# Antibody design against a Bacteroidota DUF2442 domain-containing protein

Target, a DUF2442 domain-containing protein from Bacteroidota: MSTLDKTSDNKIINKRSKDPFDRLIFEKGLRATEIMVNKKLRTMVVLLNNGIVIKVPIDLYNGLKNATQEQLNKWELISGGVGIHWKSLNEDLSLKGLIKESVMASALNRLEGKTKGELSIF

Starting antibody, heavy (VH) and light (VL) chains, each numbered sequentially from its own first residue: VH: EVQLVESGGGLVQPGGSLRLSCAASGFTVLIDFIHWVRQAPGKGLEWVARINEEFIWRRYADSVKGRFTISADTSKNTAYLQMNSLRAEDTAVYYCSRTELWGPKGLDVWGQGTLVTVSS VL: DIQMTQSPSSLSASVGDRVTITCRASQDIFDMLAWYQQKPGKAPKLLIYSASSLQSGVPSRFSGSRSGTDFTLTISSLQPEDFATYYCQQYVDVPWTFGQGTKVEIK

This is the structural model for those sequences.
């Protein structure tokens, strides 16, 4: 069984990242620049250096959902915006993870009929 | 029509205080960014402060940090710049401006400006 | 802080001339650059956003382009109403910063 899998696995394994978001972040320099968190709204907004704004519910993250507004305000960027750290909450979020969650949530909302519009790969 | 109107400028002595107002119409100050940008006589533009009231998010230029406070009153659809410990170098025309949070544009709407003069 | 270096500081041109103003960012700002026009005694007016996108109501003789951290505002055929001061501005990171301005004067 290893011959077919070896040709697909061993001979043609692409050493480049299989995750295109790694290219955006590590080759194209995509970064978070600012975080806004509002506990009453249960919402975090992440500003990116390409003008994209990401909105995520804080309840997705166990370390954030029960924090006070003061604790939520004390965030730091990791490696210039590749991640976000809350030292007092022992919570680290990666920019890649935030982007993927935002894309997933948007797609699910459209597929479940909560928002309107096309869902297209093109 | 989207508009911003500044008021509250005037002559003040060094060390004094002044509060500027930025009345908005055609959009809500709750959702978008409101900025203050100033221009000293014969000089270029300098970004001063930004607020998003919905997220209680405020940022300031280093030159004014600790002395100026940006705020908003959504019931009056008005933003404010409280300027304390004023210095001669704060003399400028102060503009308020808007950025849509979800839009691709920088400062797309500007008020007419209000002059602040800090002089003995 | 991101520094925006604008050149020239001033220029003289005749109606009908092609005018080019440049702006360089001290670090990568992607396409997060705007151009503003300001006439004496007036507020700035947005001309170009996202480096090359024309704001509504702005004549098509205005255009913007980007090459890396170098940005260009071009007026293809200068008109009498275009004599003003022009500013570039990055809006990727706070503090938002402007170029020093370029005054375009009638020859």
């Amino acid at each position: 069984m290893s011959t077919l899998d070896k040709t697909s696995d061993n001979k043609i394994i692409n050493k480049r990242s299989k995750d295109p978001f790694d290219r955006l972040i590590f080759e194209k320099g995509l970064r978070a620049t600012e975080i806004m968190v509002n506990k009453k709204l249960r919402t975090m907004v992440v500003l990116l250096n390409n003008g994209i704004v990401i909105k995520v519910p804080i309840d997705l993250y166990n370390g954030l959902k029960n924090a006070t507004q003061e604790q939520l305000n004390k965030w730091e960027l990791i490696s210039g915006g590749v991640g976000i750290h809350w030292k007092s909450l022992n919570e680290d979020l990666s920019l890649k993870g935030l982007i993927k969650e935002s894309v997933m949530a948007s797609a699910l909302n459209r597929l479940e009929g909560k928002t309107k519009g096309e869902l297209s790969i093109f | 029509e989207v508009q911003l109107v500044e008021s509250g400028g005037g002559l003040v002595q060094p060390g004094g205080s002044l509060r500027l107002s930025c009345a908005a119409s055609g959009f809500t100050v709750l959702i978008d960014f409101i900025h203050w940008v100033r221009q000293a006589p014969g000089k270029g533009l300098e970004w001063v402060a930004r607020i998003n009231e919905e997220f209680i998010w405020r940022r300031y230029a280093d030159s004014v940090k600790g002395r100026f406070t940006i705020s908003a009153d959504t019931s009056k659809n008005t933003a404010y710049l409280q300027m304390n410990s004023l210095r001669a170098e704060d003399t400028a025309v102060y503009y308020c401006s808007r950025t849509e949070l979800w839009g691709p544009k920088g400062l797309d709407v500007w008020g007419q400006g209000t002059l602040v003069t800090v002089s003995s | 802080d991101i520094q925006m270096t604008q050149s020239p500081s001033s220029l003289s041109a005749s109606v009908g001339d092609r005018v080019t103003i440049t702006c360089r960012a001290s670090q990568d700002i992607f396409d997060m650059l705007a151009w503003y026009q300001q006439k004496p005694g007036k507020a700035p007016k947005l001309l170009i956003y996202s480096a090359s996108s024309l704001q509504s109501g702005v004549p098509s003789r205005f255009s913007g382009s980007r090459s890396g951290t170098d940005f260009t505002l071009t007026i293809s055929s200068l008109q009498p109403e275009d004599f003003a001061t022009y500013y570039c501005q990055q809006y990727v990171d706070v503090p938002w910063t402007f170029g020093q301005g370029t005054k375009v004067e009638i020859k």

Every structure and binding effect described here was computed, not measured, and any of them could be wrong.

## CDR-H2, CDR-H1 and CDR-H3

Round 1 made two mutations in CDR-H2 of the starting design, which served as the first working design: heavy F55Y and heavy R59L. Heavy Phe55 lay against target Met36, Asn38, Leu41, Thr43 and Val45, a mostly greasy patch. Heavy Arg59 formed a salt bridge with target Glu34. The binder with F55Y and R59L was predicted to be a weaker hit than the working design, which stayed unchanged. The model gave no pose reliable enough to show what Tyr55 or Leu59 touched. Leucine has no charge to offer Glu34, which may explain part of the loss, but the two mutations were not separated.

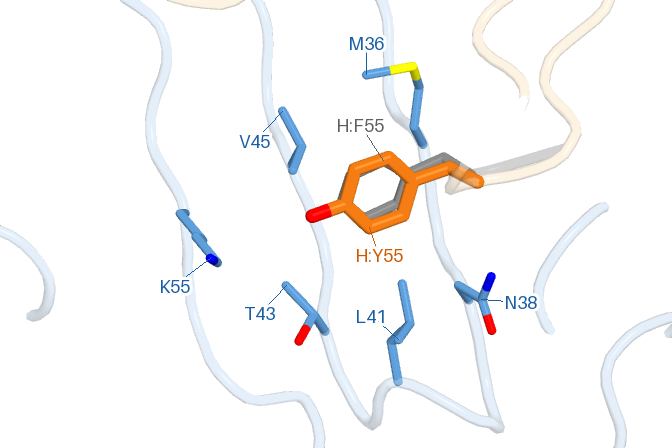
Close-up of heavy F55Y laid onto the earlier design's pose, with the old side chain gray, the new one orange, and target Met36, Asn38, Leu41, Thr43, Val45 and Lys55 in blue. The close-ups each come from a single predicted structure, whose polar contacts are dashed; the discussion ignores those that don't recur across predictions.

Round 2 paired heavy F33L in CDR-H1 with light F30K in CDR-L1. Heavy Phe33 packed against target Met36, while light Phe30 sat on target Gly29, Asn49 and Asn50 at the other side of the interface. For this binder, F33L and F30K together were predicted to hinder binding, and neither was kept. No trustworthy contacts could be read for the new side chains. Both changes removed an aromatic ring from a contact surface, a plausible cause, though the pair leaves open which one mattered more.

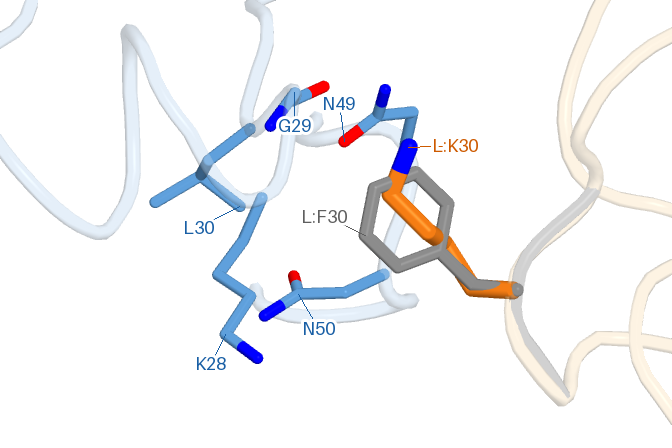
Close-up of light F30K laid onto the earlier design's pose, with target Lys28, Gly29, Leu30, Asn49 and Asn50 drawn.

Round 3 combined heavy E54A in CDR-H2 with heavy L101M in CDR-H3. The backbone of heavy Glu54 hydrogen-bonded to target Asn38, and its side chain rested on target Leu41. Heavy Leu101 made only slight contact with target Met36 and Val53. The predicted affinity of the E54A and L101M variant probably sank below that of the working design, so both mutations were dropped. Again the model was too unsure of the pose to list new contacts. Alanine's short side chain would have less to lay over Leu41, which may have contributed, but L101M could also be responsible.

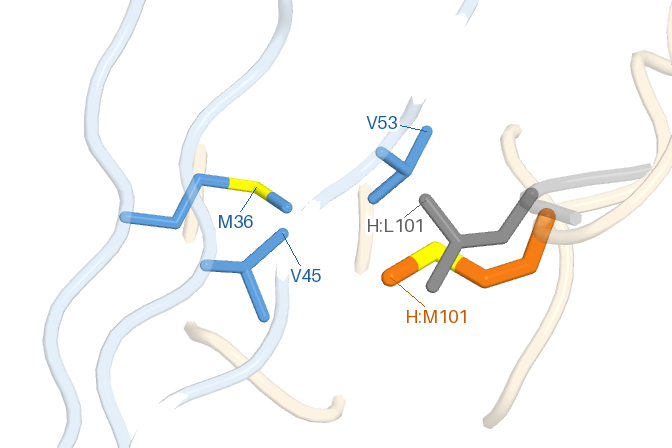
Close-up of heavy L101M laid onto the earlier design's pose, with target Met36, Val45 and Val53 drawn.

## CDR-L3

Round 4 made one mutation, light D93L. Light Asp93 sat at the edge of the interface, with only a slight touch on target Thr33. The binder with D93L was predicted to be a stronger hit than the working design, and Leu93 was carried forward. The new side chain packed properly against Thr33. Leucine is larger than aspartate and uncharged, so it can probably make better use of the threonine's methyl group.

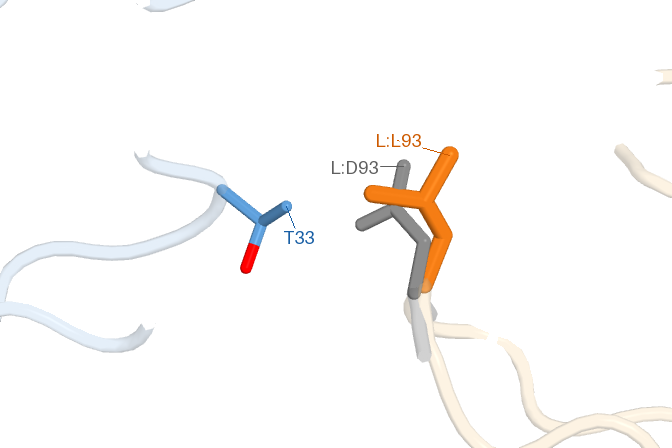
Close-up of light D93L, with target Thr33 drawn.

## CDR-H2 and CDR-L1

Round 5 joined heavy E54G to light F30Y. Heavy Glu54 still held target Asn38 through a backbone hydrogen bond and covered target Leu41 with its side chain. Light Phe30 packed on target Gly29 and Asn49. For this binder, E54G and F30Y together were predicted to hinder binding badly, and the working design kept both original residues. No dependable contacts were available for either replacement. Glycine has no side chain to cover Leu41, which may account for some of the drop, but the share due to Tyr30 is unknown.

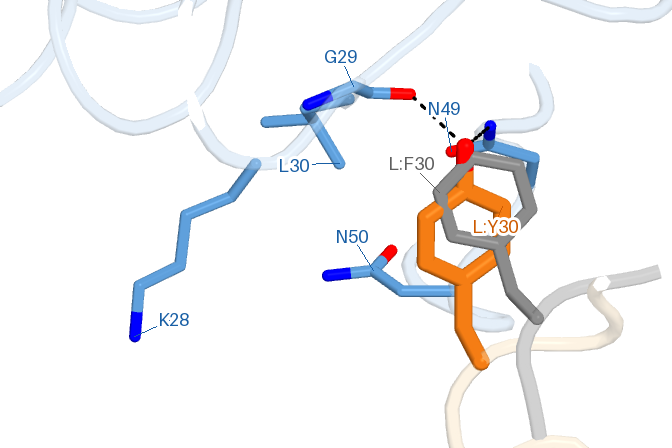
Close-up of light F30Y, with target Lys28, Gly29, Leu30, Asn49 and Asn50 drawn.

Round 6 tested heavy F55N alone. In the working design, heavy Phe55 packed against target Met36, Val37, Asn38, Leu41, Thr43 and Val45, the broadest set of contacts made by any residue changed up to then. The F55N variant's predicted affinity probably sank far below that of the working design, so Phe55 stayed. The model could not place Asn55 with confidence. Asparagine is smaller and polar, and is probably a poor substitute for a ring among so many hydrophobic neighbors.

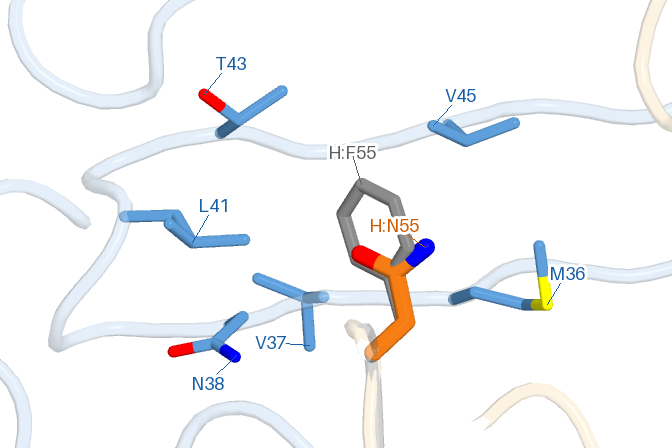
Close-up of heavy F55N laid onto the earlier design's pose, with target Met36, Val37, Asn38, Leu41, Thr43 and Val45 drawn.

Round 7 tested heavy E54L alone. The starting point was the same as before: a backbone hydrogen bond from heavy Glu54 to target Asn38, and side-chain packing on target Leu41. The binder with E54L was predicted to be a much weaker hit than the working design, and Glu54 was retained. The pose was too uncertain to show what Leu54 did. A leucine might have been expected to sit comfortably beside Leu41, so the available contacts do not explain this result.

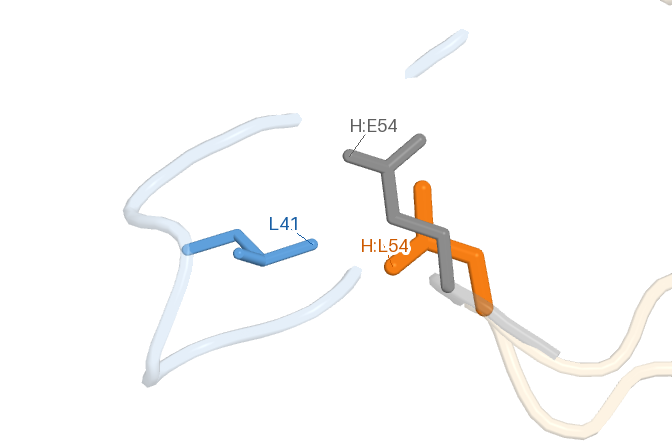
Close-up of heavy E54L, with target Leu41 drawn.

## CDR-H3, CDR-L1 and CDR-H1

Round 8 made heavy L101I in CDR-H3. Heavy Leu101 brushed target Met36 and Val53 without packing firmly on either. For this binder, L101I was predicted to hinder binding, and Leu101 was kept. Ile101 retained a slight touch on Val53 but lost the one on Met36. Elsewhere, heavy Arg50 gained a salt bridge with target Glu34, which evidently did not compensate in the prediction. Isoleucine is as greasy as leucine but differently branched, so side-chain shape may matter here.

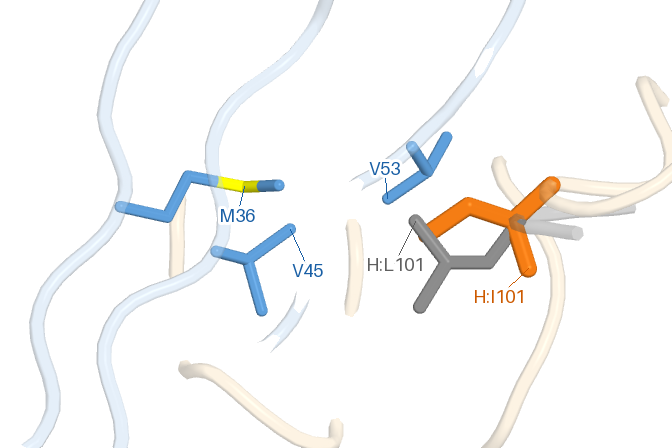
Close-up of heavy L101I, with target Met36, Val45 and Val53 drawn.

Round 9 made light F30W in CDR-L1. Light Phe30 packed on target Gly29 and Asn49. The F30W variant's predicted affinity probably rose above that of the working design, and Trp30 was carried forward. The new side chain reached target Lys28, Gly29, Leu30, Asn49 and Asn50. Tryptophan's larger aromatic surface probably covers this loop region more fully.

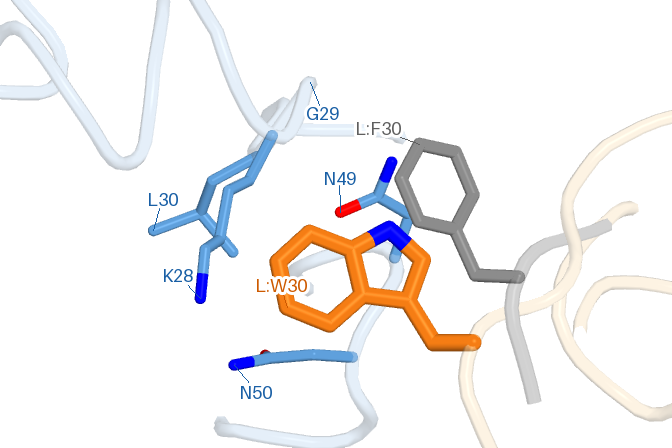
Close-up of light F30W, with target Lys28, Gly29, Leu30, Asn49 and Asn50 drawn.

Round 10 combined heavy F33V in CDR-H1 with light D28T in CDR-L1. Heavy Phe33 packed on target Met36, and light Asp28 lightly touched target Lys28. The binder with F33V and D28T was predicted to be a weaker hit than the working design, which was left as it was. Val33 had no lasting contact with the target, while Thr28 only grazed Gly29 and Asn49. Heavy Asn52 also lost its packing on Met36. There were gains: heavy Trp57 reached target Leu47, heavy Trp102 reached Val45, and light Trp30 hydrogen-bonded to Asn49. Valine is much smaller than phenylalanine, so lost cover over Met36 is a likely factor, but D28T may have added to the harm.

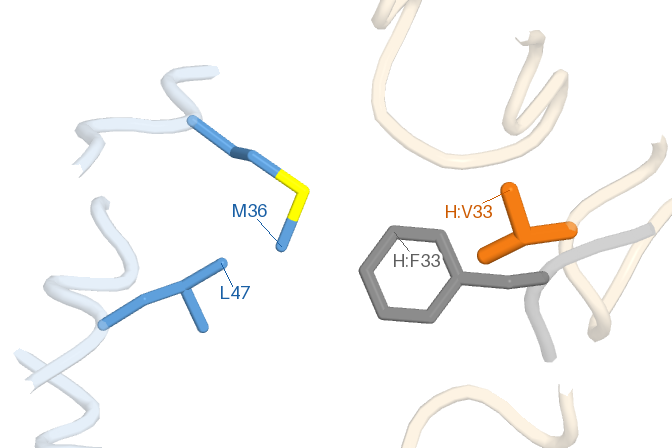
Close-up of heavy F33V, with target Met36 and Leu47 drawn.

## CDR-L3, CDR-H2 and CDR-L1

Round 11 made light V92L in CDR-L3. Light Val92 packed on target Asn49. For this binder, V92L was predicted to hinder binding strongly, and Val92 stayed. Leu92 still packed on Asn49, so the listed contacts offer no explanation for so large a drop.

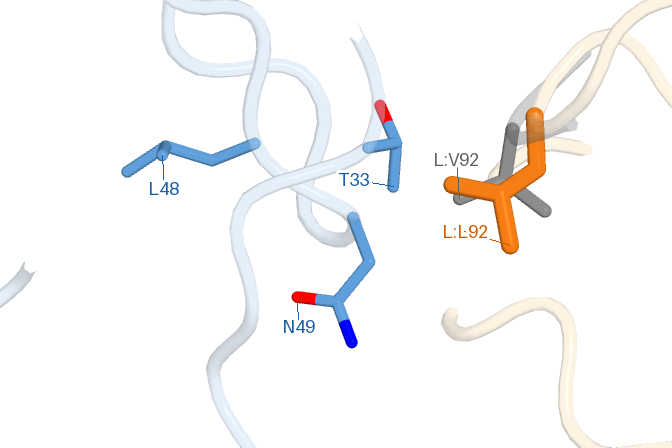
Close-up of light V92L, with target Thr33, Leu48 and Asn49 drawn.

Round 12 made heavy F55L. Heavy Phe55 packed on target Met36, Val37, Asn38, Thr43 and Val45. The F55L variant's predicted affinity probably sank far below that of the working design, so the phenylalanine was kept once more. No reliable pose emerged for Leu55. Since leucine is hydrophobic too, the result suggests that greasiness alone is not enough, and that the size and flatness of the aromatic ring count.

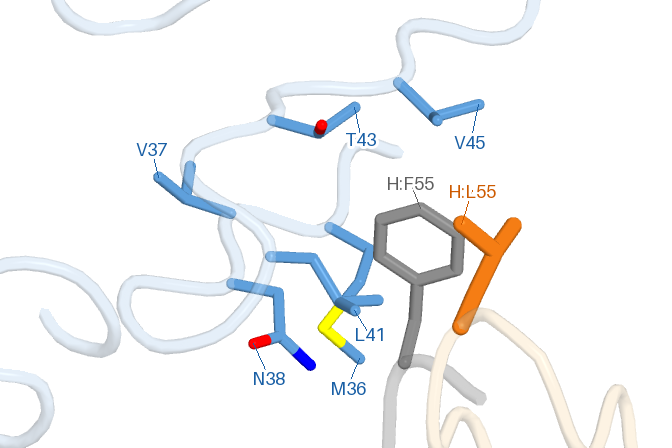
Close-up of heavy F55L, with target Met36, Val37, Asn38, Leu41, Thr43 and Val45 drawn.

Round 13 combined heavy W57Y in CDR-H2 with light M32Q in CDR-L1. Heavy Trp57 hydrogen-bonded to target Glu34 and packed on Glu34 and Met36. Light Met32 packed on target Asn50 and Gly51. The binder with W57Y and M32Q was predicted to be a stronger hit than the working design, and both mutations were carried forward. Tyr57 kept the packing on Glu34 and Met36 but not the hydrogen bond. Gln32 kept its packing on Asn50 and Gly51, and its side chain added a hydrogen bond to the backbone of Asn50. That polar contact may have helped, though the gain cannot be assigned to either mutation alone.

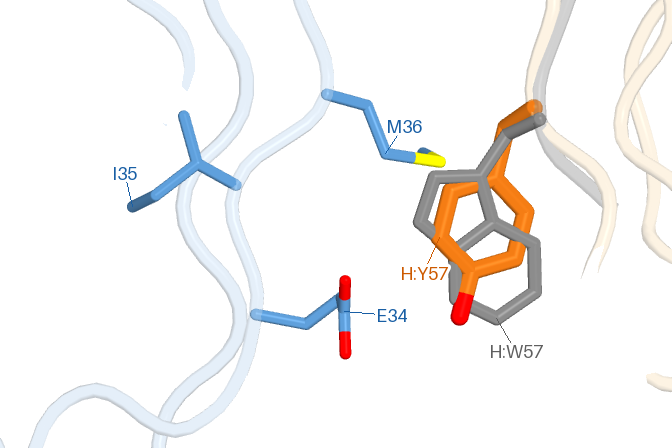
Close-up of heavy W57Y, with target Glu34, Ile35 and Met36 drawn.

Round 14 returned to heavy E54L, now in the design carrying light Trp30 and Gln32 and heavy Tyr57. Heavy Glu54 again made its backbone hydrogen bond to target Asn38 and packed on target Leu41. For this binder, E54L was predicted to be binding-neutral, and Glu54 remained in the working design. Leu54 kept both the backbone hydrogen bond and the packing on Leu41. Heavy Phe55 lost its contact with Leu41, and heavy Leu101 lost its packing on Met36. The retained contacts fit a neutral result, but why the same mutation looked so harmful in round 7 remains unclear.

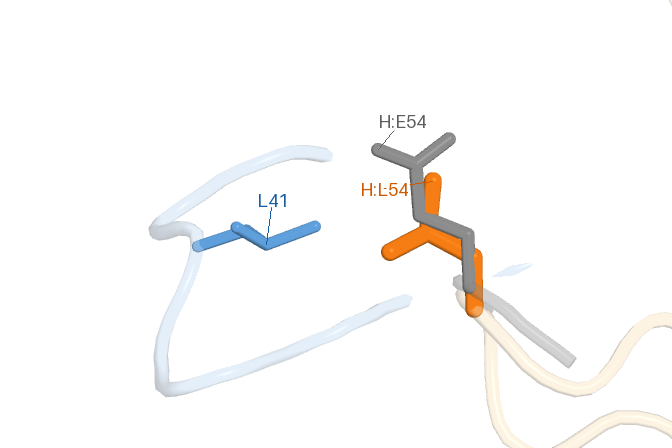
Close-up of heavy E54L, with target Leu41 drawn.

## The complete interface

The best design was the one from round 13, with light D93L, F30W and M32Q and heavy W57Y. It was predicted to bind far better than the starting antibody, with a confidently modelled interface.

Final design: VH: EVQLVESGGGLVQPGGSLRLSCAASGFTVLIDFIHWVRQAPGKGLEWVARINEEFIYRRYADSVKGRFTISADTSKNTAYLQMNSLRAEDTAVYYCSRTELWGPKGLDVWGQGTLVTVSS VL: DIQMTQSPSSLSASVGDRVTITCRASQDIWDQLAWYQQKPGKAPKLLIYSASSLQSGVPSRFSGSRSGTDFTLTISSLQPEDFATYYCQQYVLVPWTFGQGTKVEIK

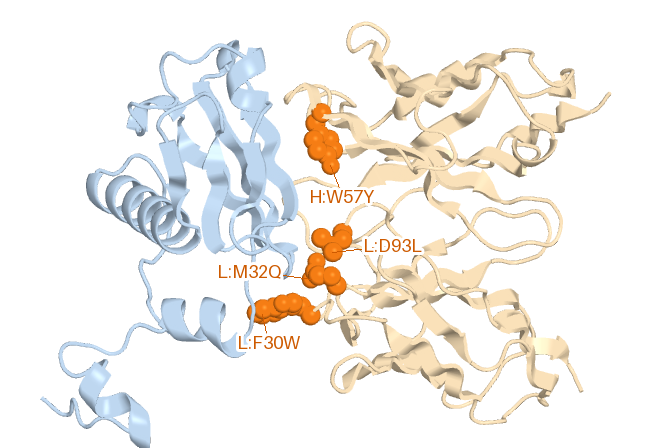
The whole final complex, with the target pale blue, the binder pale orange, and the side chains that differ from the start shown as orange spheres.

## What this target wants from a binder

The predictions favor a large aromatic side chain at the center of the heavy-chain surface. Heavy Phe55 covers target Met36, Val37, Asn38, Leu41, Thr43 and Val45, and both asparagine and leucine looked much worse there when tested alone. Tyrosine also fared badly, but only alongside R59L. Heavy Phe33 is best kept as well: its smaller replacements lost, though always with a second mutation.

Around target Glu34, a positive charge at heavy 59 is a sensible choice, though its value was never isolated. Tyrosine is acceptable at heavy 57. At heavy 101, leucine is favored over isoleucine. Heavy 54 deserves caution: alanine and glycine appeared only in losing pairs, and leucine went from very harmful to neutral as the design changed.

On the light chain, the predictions favor a broad tryptophan at position 30, over the target loops around Gly29 and Asn49, and a hydrophobic leucine at 93, against target Thr33. Glutamine at 32 can hydrogen-bond to the backbone of target Asn50, but its benefit is not separated from that of heavy W57Y. Valine at 92 should be left alone, since even leucine was predicted to be costly.

The main things to avoid are shrinking or adding polarity at heavy 55, and assuming that a similar hydrophobic residue will be a safe swap.